# Side-chain changes in a nanobody designed against SdhE

The target was the FAD assembly factor SdhE from Alcanivoracaceae, possibly a single domain of it, with the sequence: MSLADLKRRYRWQCRRGASEVEVVLYGYLDHHFEQDSEANRALFPKLLECADVDMLEWFTARSEPQDLELRAYVRHILGLVSTPS

The starting nanobody, numbered sequentially along its chain, was: QVQLVESGGGVVQPGRSLRLSCAASGSISKILLIGWYRQAPGKQRELVASIIIGNGETNYADSVKGRFTISRDNSKNTMYLQMNSLKPEDTAVYYCYASVLITNSDGLQVLTTYWGQGTQVTVSS

Backbone model:
Amino acid sequence: MSLADLKRRYRWQCRRGASEVEVVLYGYLDHHFEQDSEANRALFPKLLECADVDMLEWFTARSEPQDLELRAYVRHILGLVSTPS
Amino acid sequence: QVQLVESGGGVVQPGRSLRLSCAASGSISKILLIGWYRQAPGKQRELVASIIIGNGETNYADSVKGRFTISRDNSKNTMYLQMNSLKPEDTAVYYCYASVLITNSDGLQVLTTYWGQGTQVTVSS
Repeated sequence: MSLADLKRRYRWQCRRGASEVEVVLYGYLDHHFEQDSEANRALFPKLLECADVDMLEWFTARSEPQDLELRAYVRHILGLVSTPS
Repeated sequence: QVQLVESGGGVVQPGRSLRLSCAASGSISKILLIGWYRQAPGKQRELVASIIIGNGETNYADSVKGRFTISRDNSKNTMYLQMNSLKPEDTAVYYCYASVLITNSDGLQVLTTYWGQGTQVTVSS
């Protein structure tokens, strides 16, 4: 499966109902996912399995993921999305 | 550093329309998400409509779908909420909001929300 095919499948899964979650997920997927490392890309489906309420708390710094690998990934994503192209 | 100013609120009869405006100023190039919340007396603030700046995706509360339309005019840094077929249950203070990623004191990017002052919409016979 190509990266473009994966990106399209994941984009469908970014539709959540929480606009603040969606803006971060879409921003990363649409602009940074394909250029990211294979190791980081493999974490995206794991992030997509998380609850919207948890992701919203993470993106607004009300809490952090307990899993350290996911925590680093969330910080990575937020850094990428904050930089306009 | 984002400032939001709402206008267009008022008192109208059921079935009528209103158009709310939200003018944005300051660090507006950093806005990722903009939209409207509302708060009726004794209720929690609820999402009405939002738009993701980068891709144009919109979200609407189920209670307003088909009646309200969010739009924006990039040349004027202004967002609009067209509210048609207004009902008494739409009575609330309507707040414009914007979400921006801000670097906090630890050097981390944090999604942060700025709010306008609110504009009253009252729908009564």

All structures and effects on binding reported here came from computation, and none was measured.

1. The change L101F, in the nanobody's CDR3, was predicted to be very harmful, and the starting design remained the incumbent. Leucine had rested against the target's V81 and S82. Phenylalanine kept those contacts and reached target L78, but binder Q109 lost its hold on L78, and binder E57 its packing on target Y26. The ring may have been too bulky to fit without displacing its neighbours.

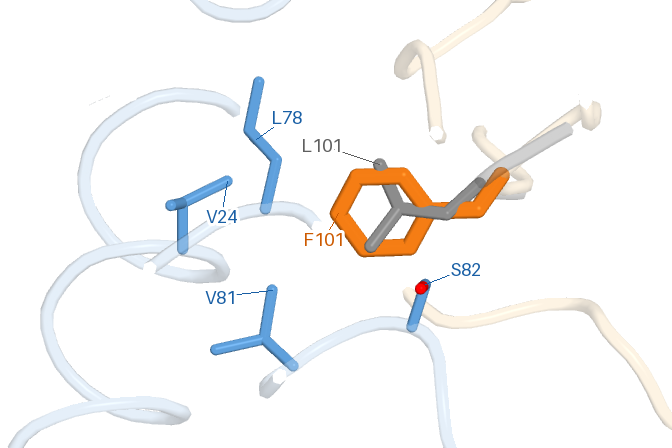
L101F beside target V24, L78, V81 and S82, with the old side chain in gray, the new in orange and the target's residues in blue. Throughout, dashed lines are the polar contacts of just the one model drawn; the text counts only contacts that most of the models share.

2. With L101Y+L111N, computed binding went down sharply, and the mutant was discarded. Besides the contacts of L101, the incumbent had L111 lying against target E20 and F59, with a main-chain hydrogen bond to F59. The mutant could not be placed reliably on the target. Either another ring at 101 or a shorter, polar residue at 111 could have been responsible.

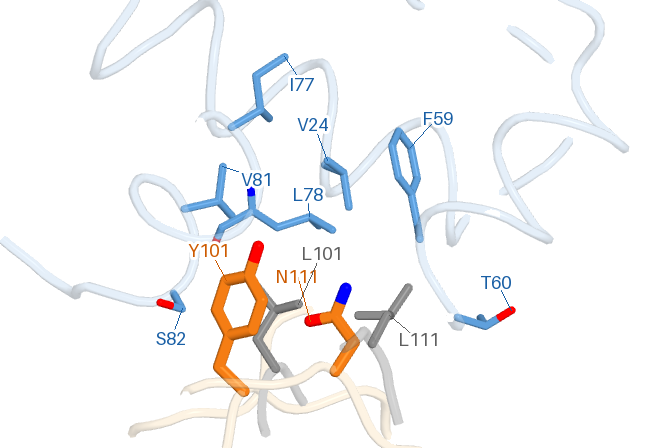
L101Y+L111N overlaid on the incumbent's pose, near target F59, T60, L78, V81 and S82.

3. Predicted affinity was higher for K30R+Q109N, which became the incumbent. In CDR1, lysine had made no lasting contact, whereas arginine lay against target P84. In CDR3, the shorter asparagine preserved glutamine's packing on target L78 and S82 but gave up the hydrogen bond to S82. The new reach to P84 was a plausible source of the gain, although the two changes were not separated.

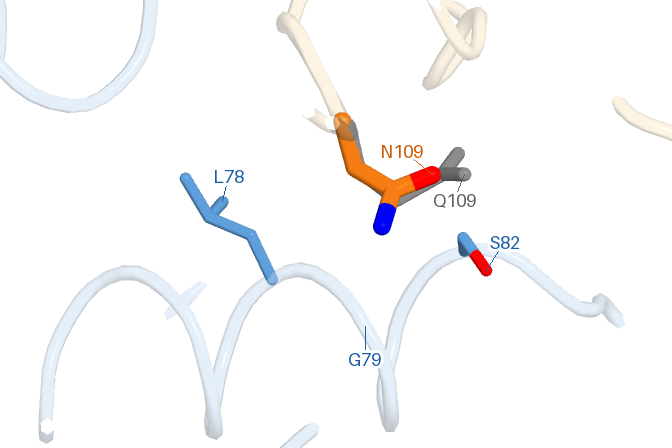
Q109N beside target L78, G79 and S82.

4. Y97T, at the base of CDR3, was superior by the score and was carried forward. Tyrosine had only grazed target S19 and E20, and threonine made no persistent contact. Binder L111 also lost its packing on target F59, though their main-chain bond survived. The contacts did not explain the improvement.

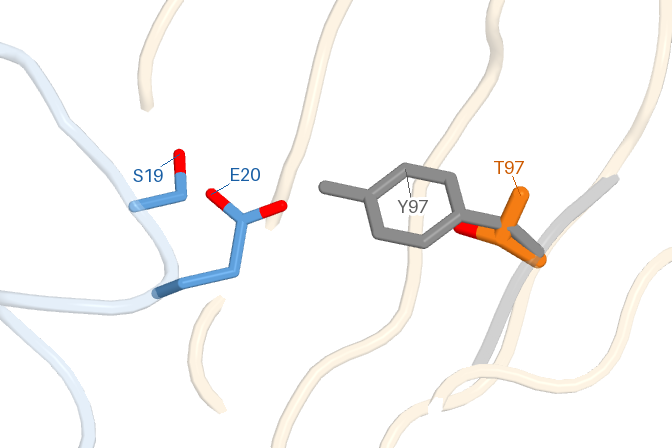
Y97T near target S19 and E20.

5. In CDR2, E57P was predicted to be harmless but no help, so glutamate stayed. Its salt bridge, made with target R11 in the starting design, was by now with target R15. Proline gave up that bridge while still touching target Y26, and binder N55 gained a backbone hydrogen bond to R11. The charge pair was apparently dispensable, or else the new bond compensated for it.

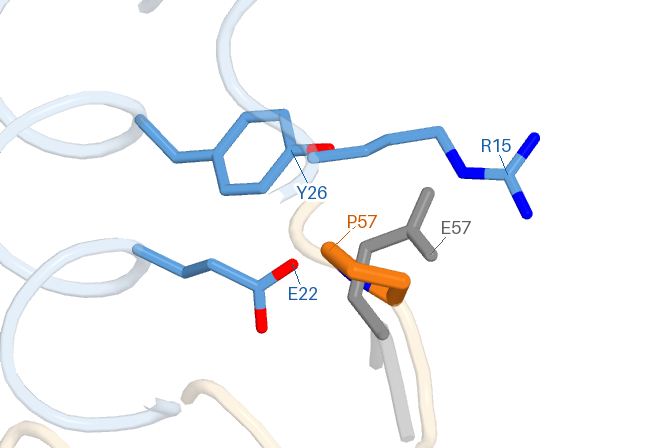
E57P with target R15, E22 and Y26.

6. The mutant N59K+L111N was far inferior by the score and was dropped. In the incumbent, N59 of CDR2 had touched target G17 and hydrogen-bonded to target S19 and E22, while L111 lay against target E20 and bonded to the main chain of target F59. No dependable binding mode emerged for the mutant. Lysine probably could not reproduce the bonds of a short amide, but L111N had also been present in mutant 2, so the blame could not be assigned.

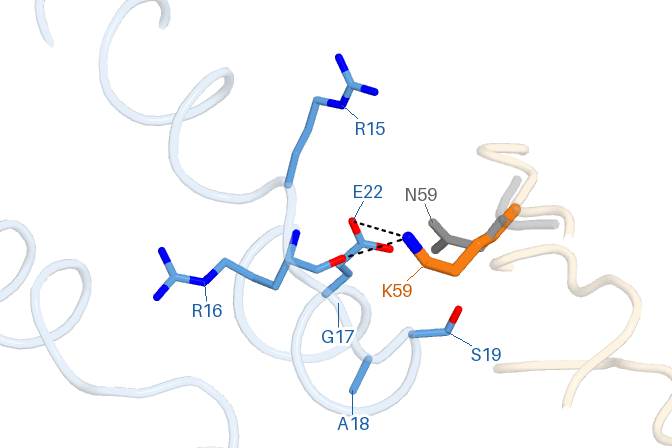
N59K among target R15, G17, S19 and E22.

7. Computed binding went down with R30I, and arginine was retained. Isoleucine lost the contact with target P84 and found no stable replacement. A short, branched side chain presumably could not span the gap. This supported a role for R30, without settling its share of the gain in mutant 3.

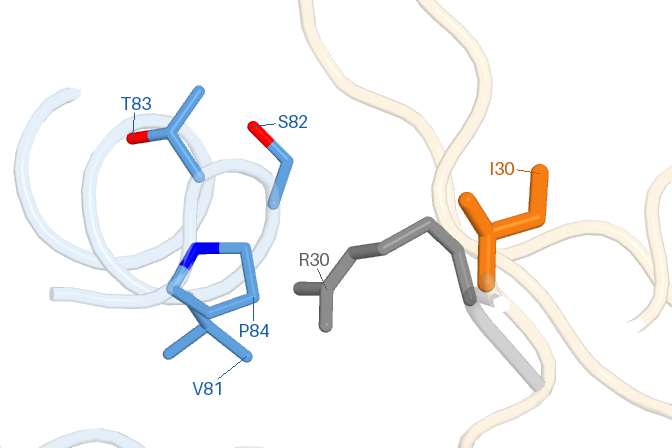
R30I near target V81, S82, T83 and P84.

8. L32W, in CDR1, gave much lower predicted affinity and was rejected. Leucine had just brushed target V23 and V81. Tryptophan pressed against target V23, S82, T83 and P84, and binder N109 gained a hydrogen bond to the backbone of target L78. The added contacts did not account for the loss, but the large indole may have crowded the end of the target's last helix.

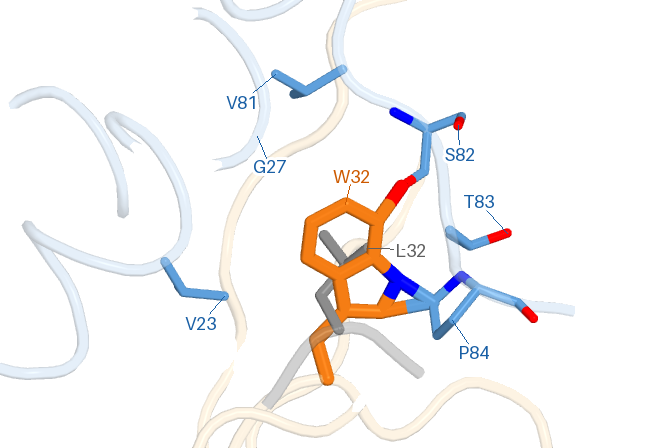
L32W with target V23, V81, S82, T83 and P84.

9. E57L was predicted to be helpful, and this mutant replaced the incumbent. Leucine exchanged the salt bridge to target R15 for packing against that same residue, and it stayed in contact with target Y26. An arginine's hydrocarbon stem and a tyrosine's ring both offer nonpolar surface. Covering them was probably worth more than an exposed charge pair, which must compete with water.

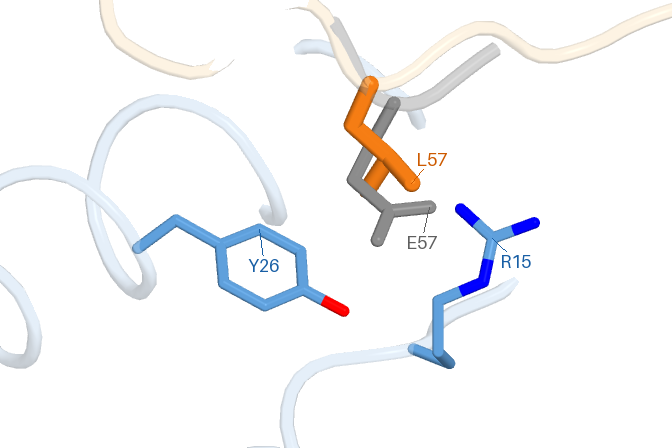
E57L beside target R15 and Y26.

10. The pair T58D+N109I was inferior by the score and was not kept. At 58 in CDR2, aspartate barely reached target R15, just as threonine had, and formed no salt bridge. At 109, asparagine had been packing on target L78, and isoleucine added contact with target S82. Nothing in these contacts explained the decline or tied it to either change.

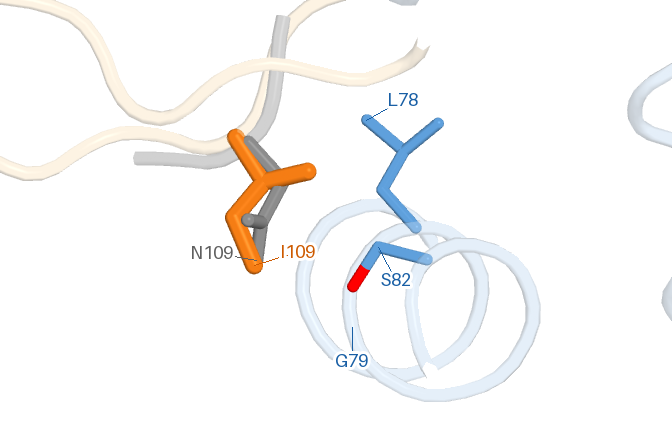
N109I next to target L78, G79 and S82.

11. L57R left predicted affinity about level, and leucine remained in place. Arginine kept the packing on target Y26, lay against target E22 and formed a salt bridge with it. However, it also brought positive charge close to target R15, which leucine had packed against, and binder N59 lost a hydrogen bond to R15. The gains and losses appeared to cancel.

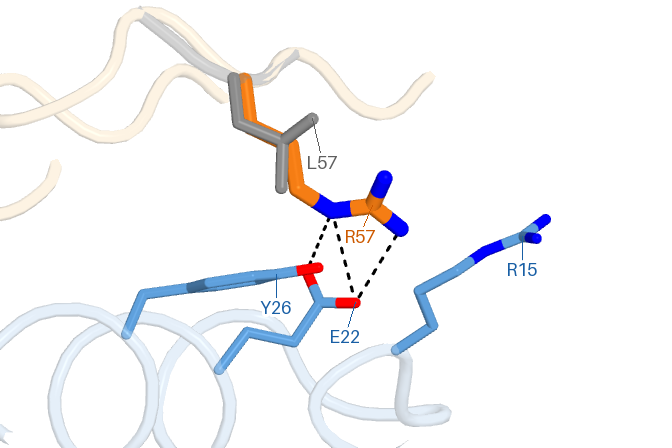
L57R among target R15, E22 and Y26.

12. L101V was predicted to be harmless, though it did not displace the incumbent. The smaller valine still touched target S82 but no longer reached target V81. Set beside L101F, this suggested that the site accepted a smaller aliphatic residue much more readily than an aromatic one.

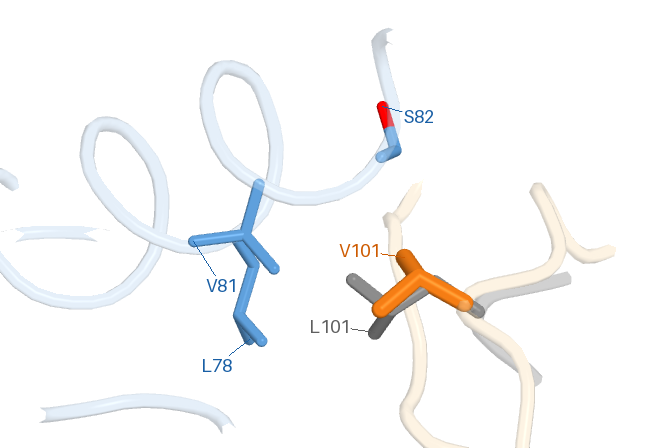
L101V near target L78, V81 and S82.

13. With L57S, computed binding went down, and the change was discarded. Serine hydrogen-bonded to target R15 but lost leucine's packing on both R15 and target Y26. Leucine and arginine, the most favoured residues here, both laid a sizeable side chain against Y26 without carrying a negative charge. A small hydroxyl group seemed a poor substitute for that coverage.

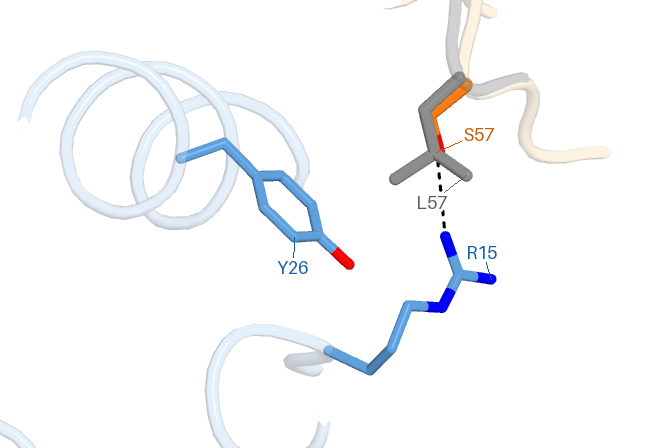
L57S with target R15 and Y26.

14. L32F was predicted to be very harmful and was set aside. In place of leucine's light touch on target V23 and V81, the ring packed against target V23, T83 and P84, while binder R30 lost its own contact with P84. Binder N109 gained a bond to the backbone of target L78, and binder L111 reached target T60. As with tryptophan, extra contact accompanied a worse result, again suggesting crowding.

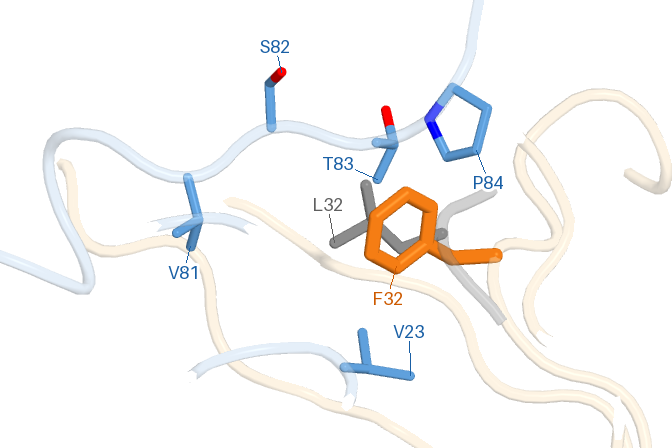
L32F beside target V23, V81, T83 and P84.

15. Predicted affinity was lower for L32Q, so L32 stayed. Glutamine hydrogen-bonded to the backbone of target V81, and binder N109 gained a bond to target S82. These bonds may not have repaid the cost of removing an amide from water beside the target's valines. The penalty was milder than for the rings, but the position seemed to prefer a residue both nonpolar and moderate in size.

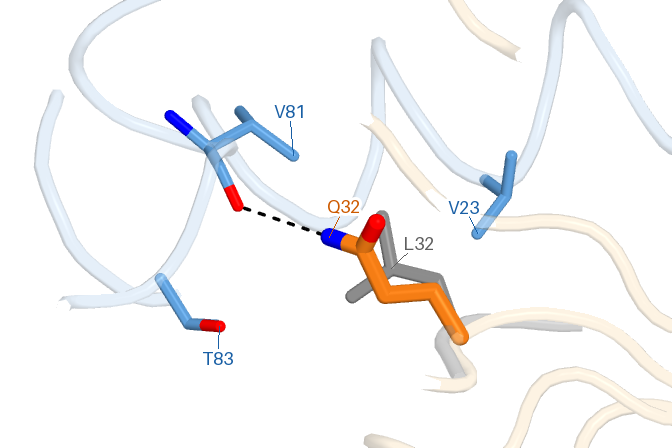
L32Q with target V23, V81 and T83.

16. N55V, in CDR2, was inferior by the score and was not adopted. Asparagine had been in marginal contact with target R11, Y26 and D30, and valine skimmed only R11 and D30. Such slight contacts explained little. A polar residue may simply have suited these charged surroundings better, or branched valine may have strained the loop.

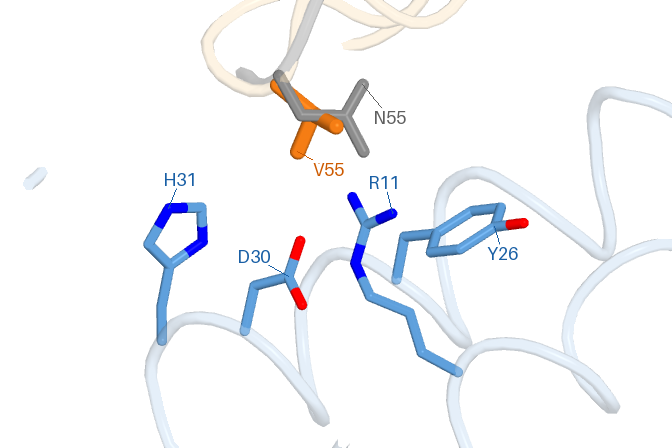
N55V near target R11, Y26, D30 and H31.

17. Computed binding went down steeply with I52Y, and this CDR2 change was rejected. Isoleucine had sat against target E22 and V23, whereas tyrosine lay against V23 and target Y26. Binder N55 gained a hydrogen bond to target D30 and binder L111 reached V23, but binder N59 lost its bond to target S19. The larger residue probably shifted CDR2 and disturbed its polar contacts.

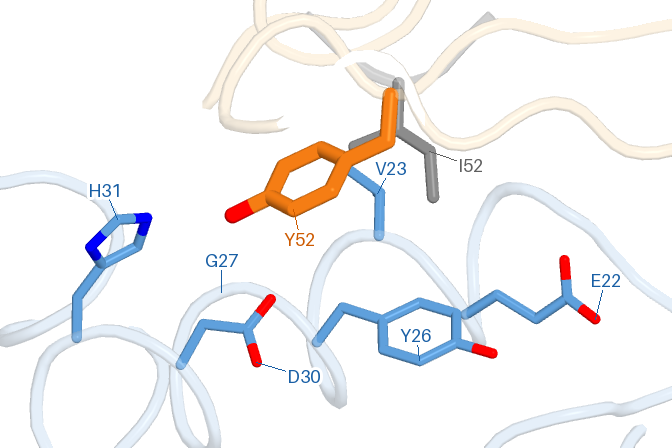
I52Y among target E22, V23, Y26 and D30.

18. S50L, also in CDR2, was far inferior by the score, and serine was kept. Its hydroxyl had hydrogen-bonded to target S19, and with leucine the complex could no longer be modelled with confidence. Leucine cannot make that side-chain bond, and it was probably also too large for a place where the two proteins approached closely.

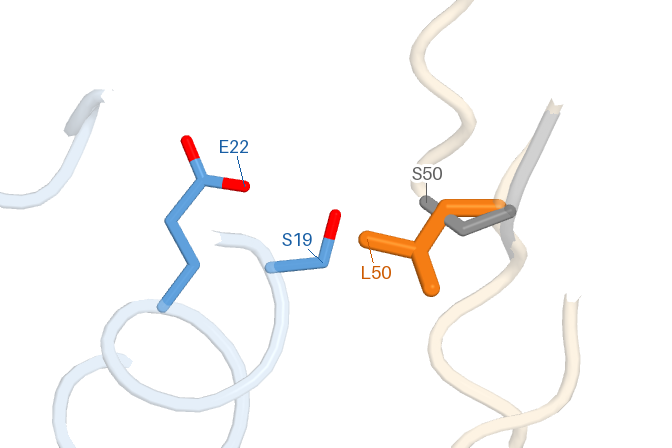
S50L overlaid on the incumbent's pose, near target S19 and E22.

19. L101N gave much lower predicted affinity and left the incumbent standing. Asparagine traded leucine's packing on target V81 and S82 for a hydrogen bond to the backbone of target L78. Binder N109 newly touched target G79, and binder L111 target V23. Since valine had been tolerated, polarity was a likelier cause of the loss than reduced size.

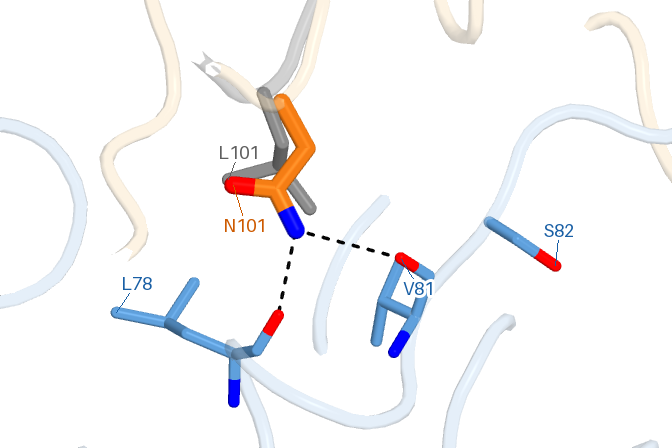
L101N beside target L78, V81 and S82.

The best design overall was mutant 9, which carried K30R+E57L+Y97T+Q109N, was far superior to the start by the score, and had a confidently modelled interface. Its sequence was: QVQLVESGGGVVQPGRSLRLSCAASGSISRILLIGWYRQAPGKQRELVASIIIGNGLTNYADSVKGRFTISRDNSKNTMYLQMNSLKPEDTAVYYCTASVLITNSDGLNVLTTYWGQGTQVTVSS

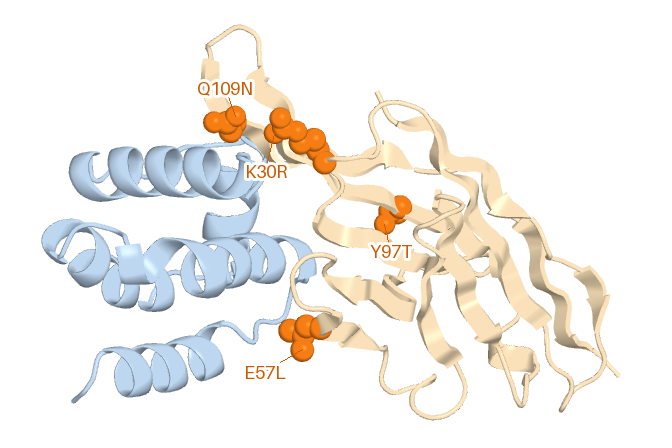
The final complex, with the target in pale blue, the nanobody in pale orange and the side chains that differ from the start as orange spheres.

The predictions favoured a close, partly polar fit to the target's stretch from S19 to V23. Binder S50 hydrogen-bonded to S19, and binder N59 to target R15, S19 and E22, while framework Y37 bonded to target E20. Binder L33 and I52 supplied aliphatic packing around target V23. A small hydroxyl suited position 50 and a compact hydrophobe suited 52, whereas N59 was changed only as part of a pair. Nearby, target R15 and Y26 were best served by leucine at 57, with arginine about equal. Asparagine was preferred to valine at 55, and threonine to tyrosine at 97.

Toward the target's C-terminus, the predictions favoured leucine or valine at binder position 101, leucine at 32, and the long arginine at 30, which in the final model packed on target P84 and bonded to the backbone of target S82. CDR3 completed the interface, with L108 on target R75, N109 on target L78, V110 on target T60 and A61, and L111 on target E20 and bonded to the main chain of target F59. The changes to avoid were aromatic rings at 32, 52 and 101, amides at 32 and 101, leucine at 50, serine at 57 and, less certainly, asparagine at 111. Additional contacts or hydrogen bonds were a poor guide to predicted affinity when the side chain's size or polarity did not match its site.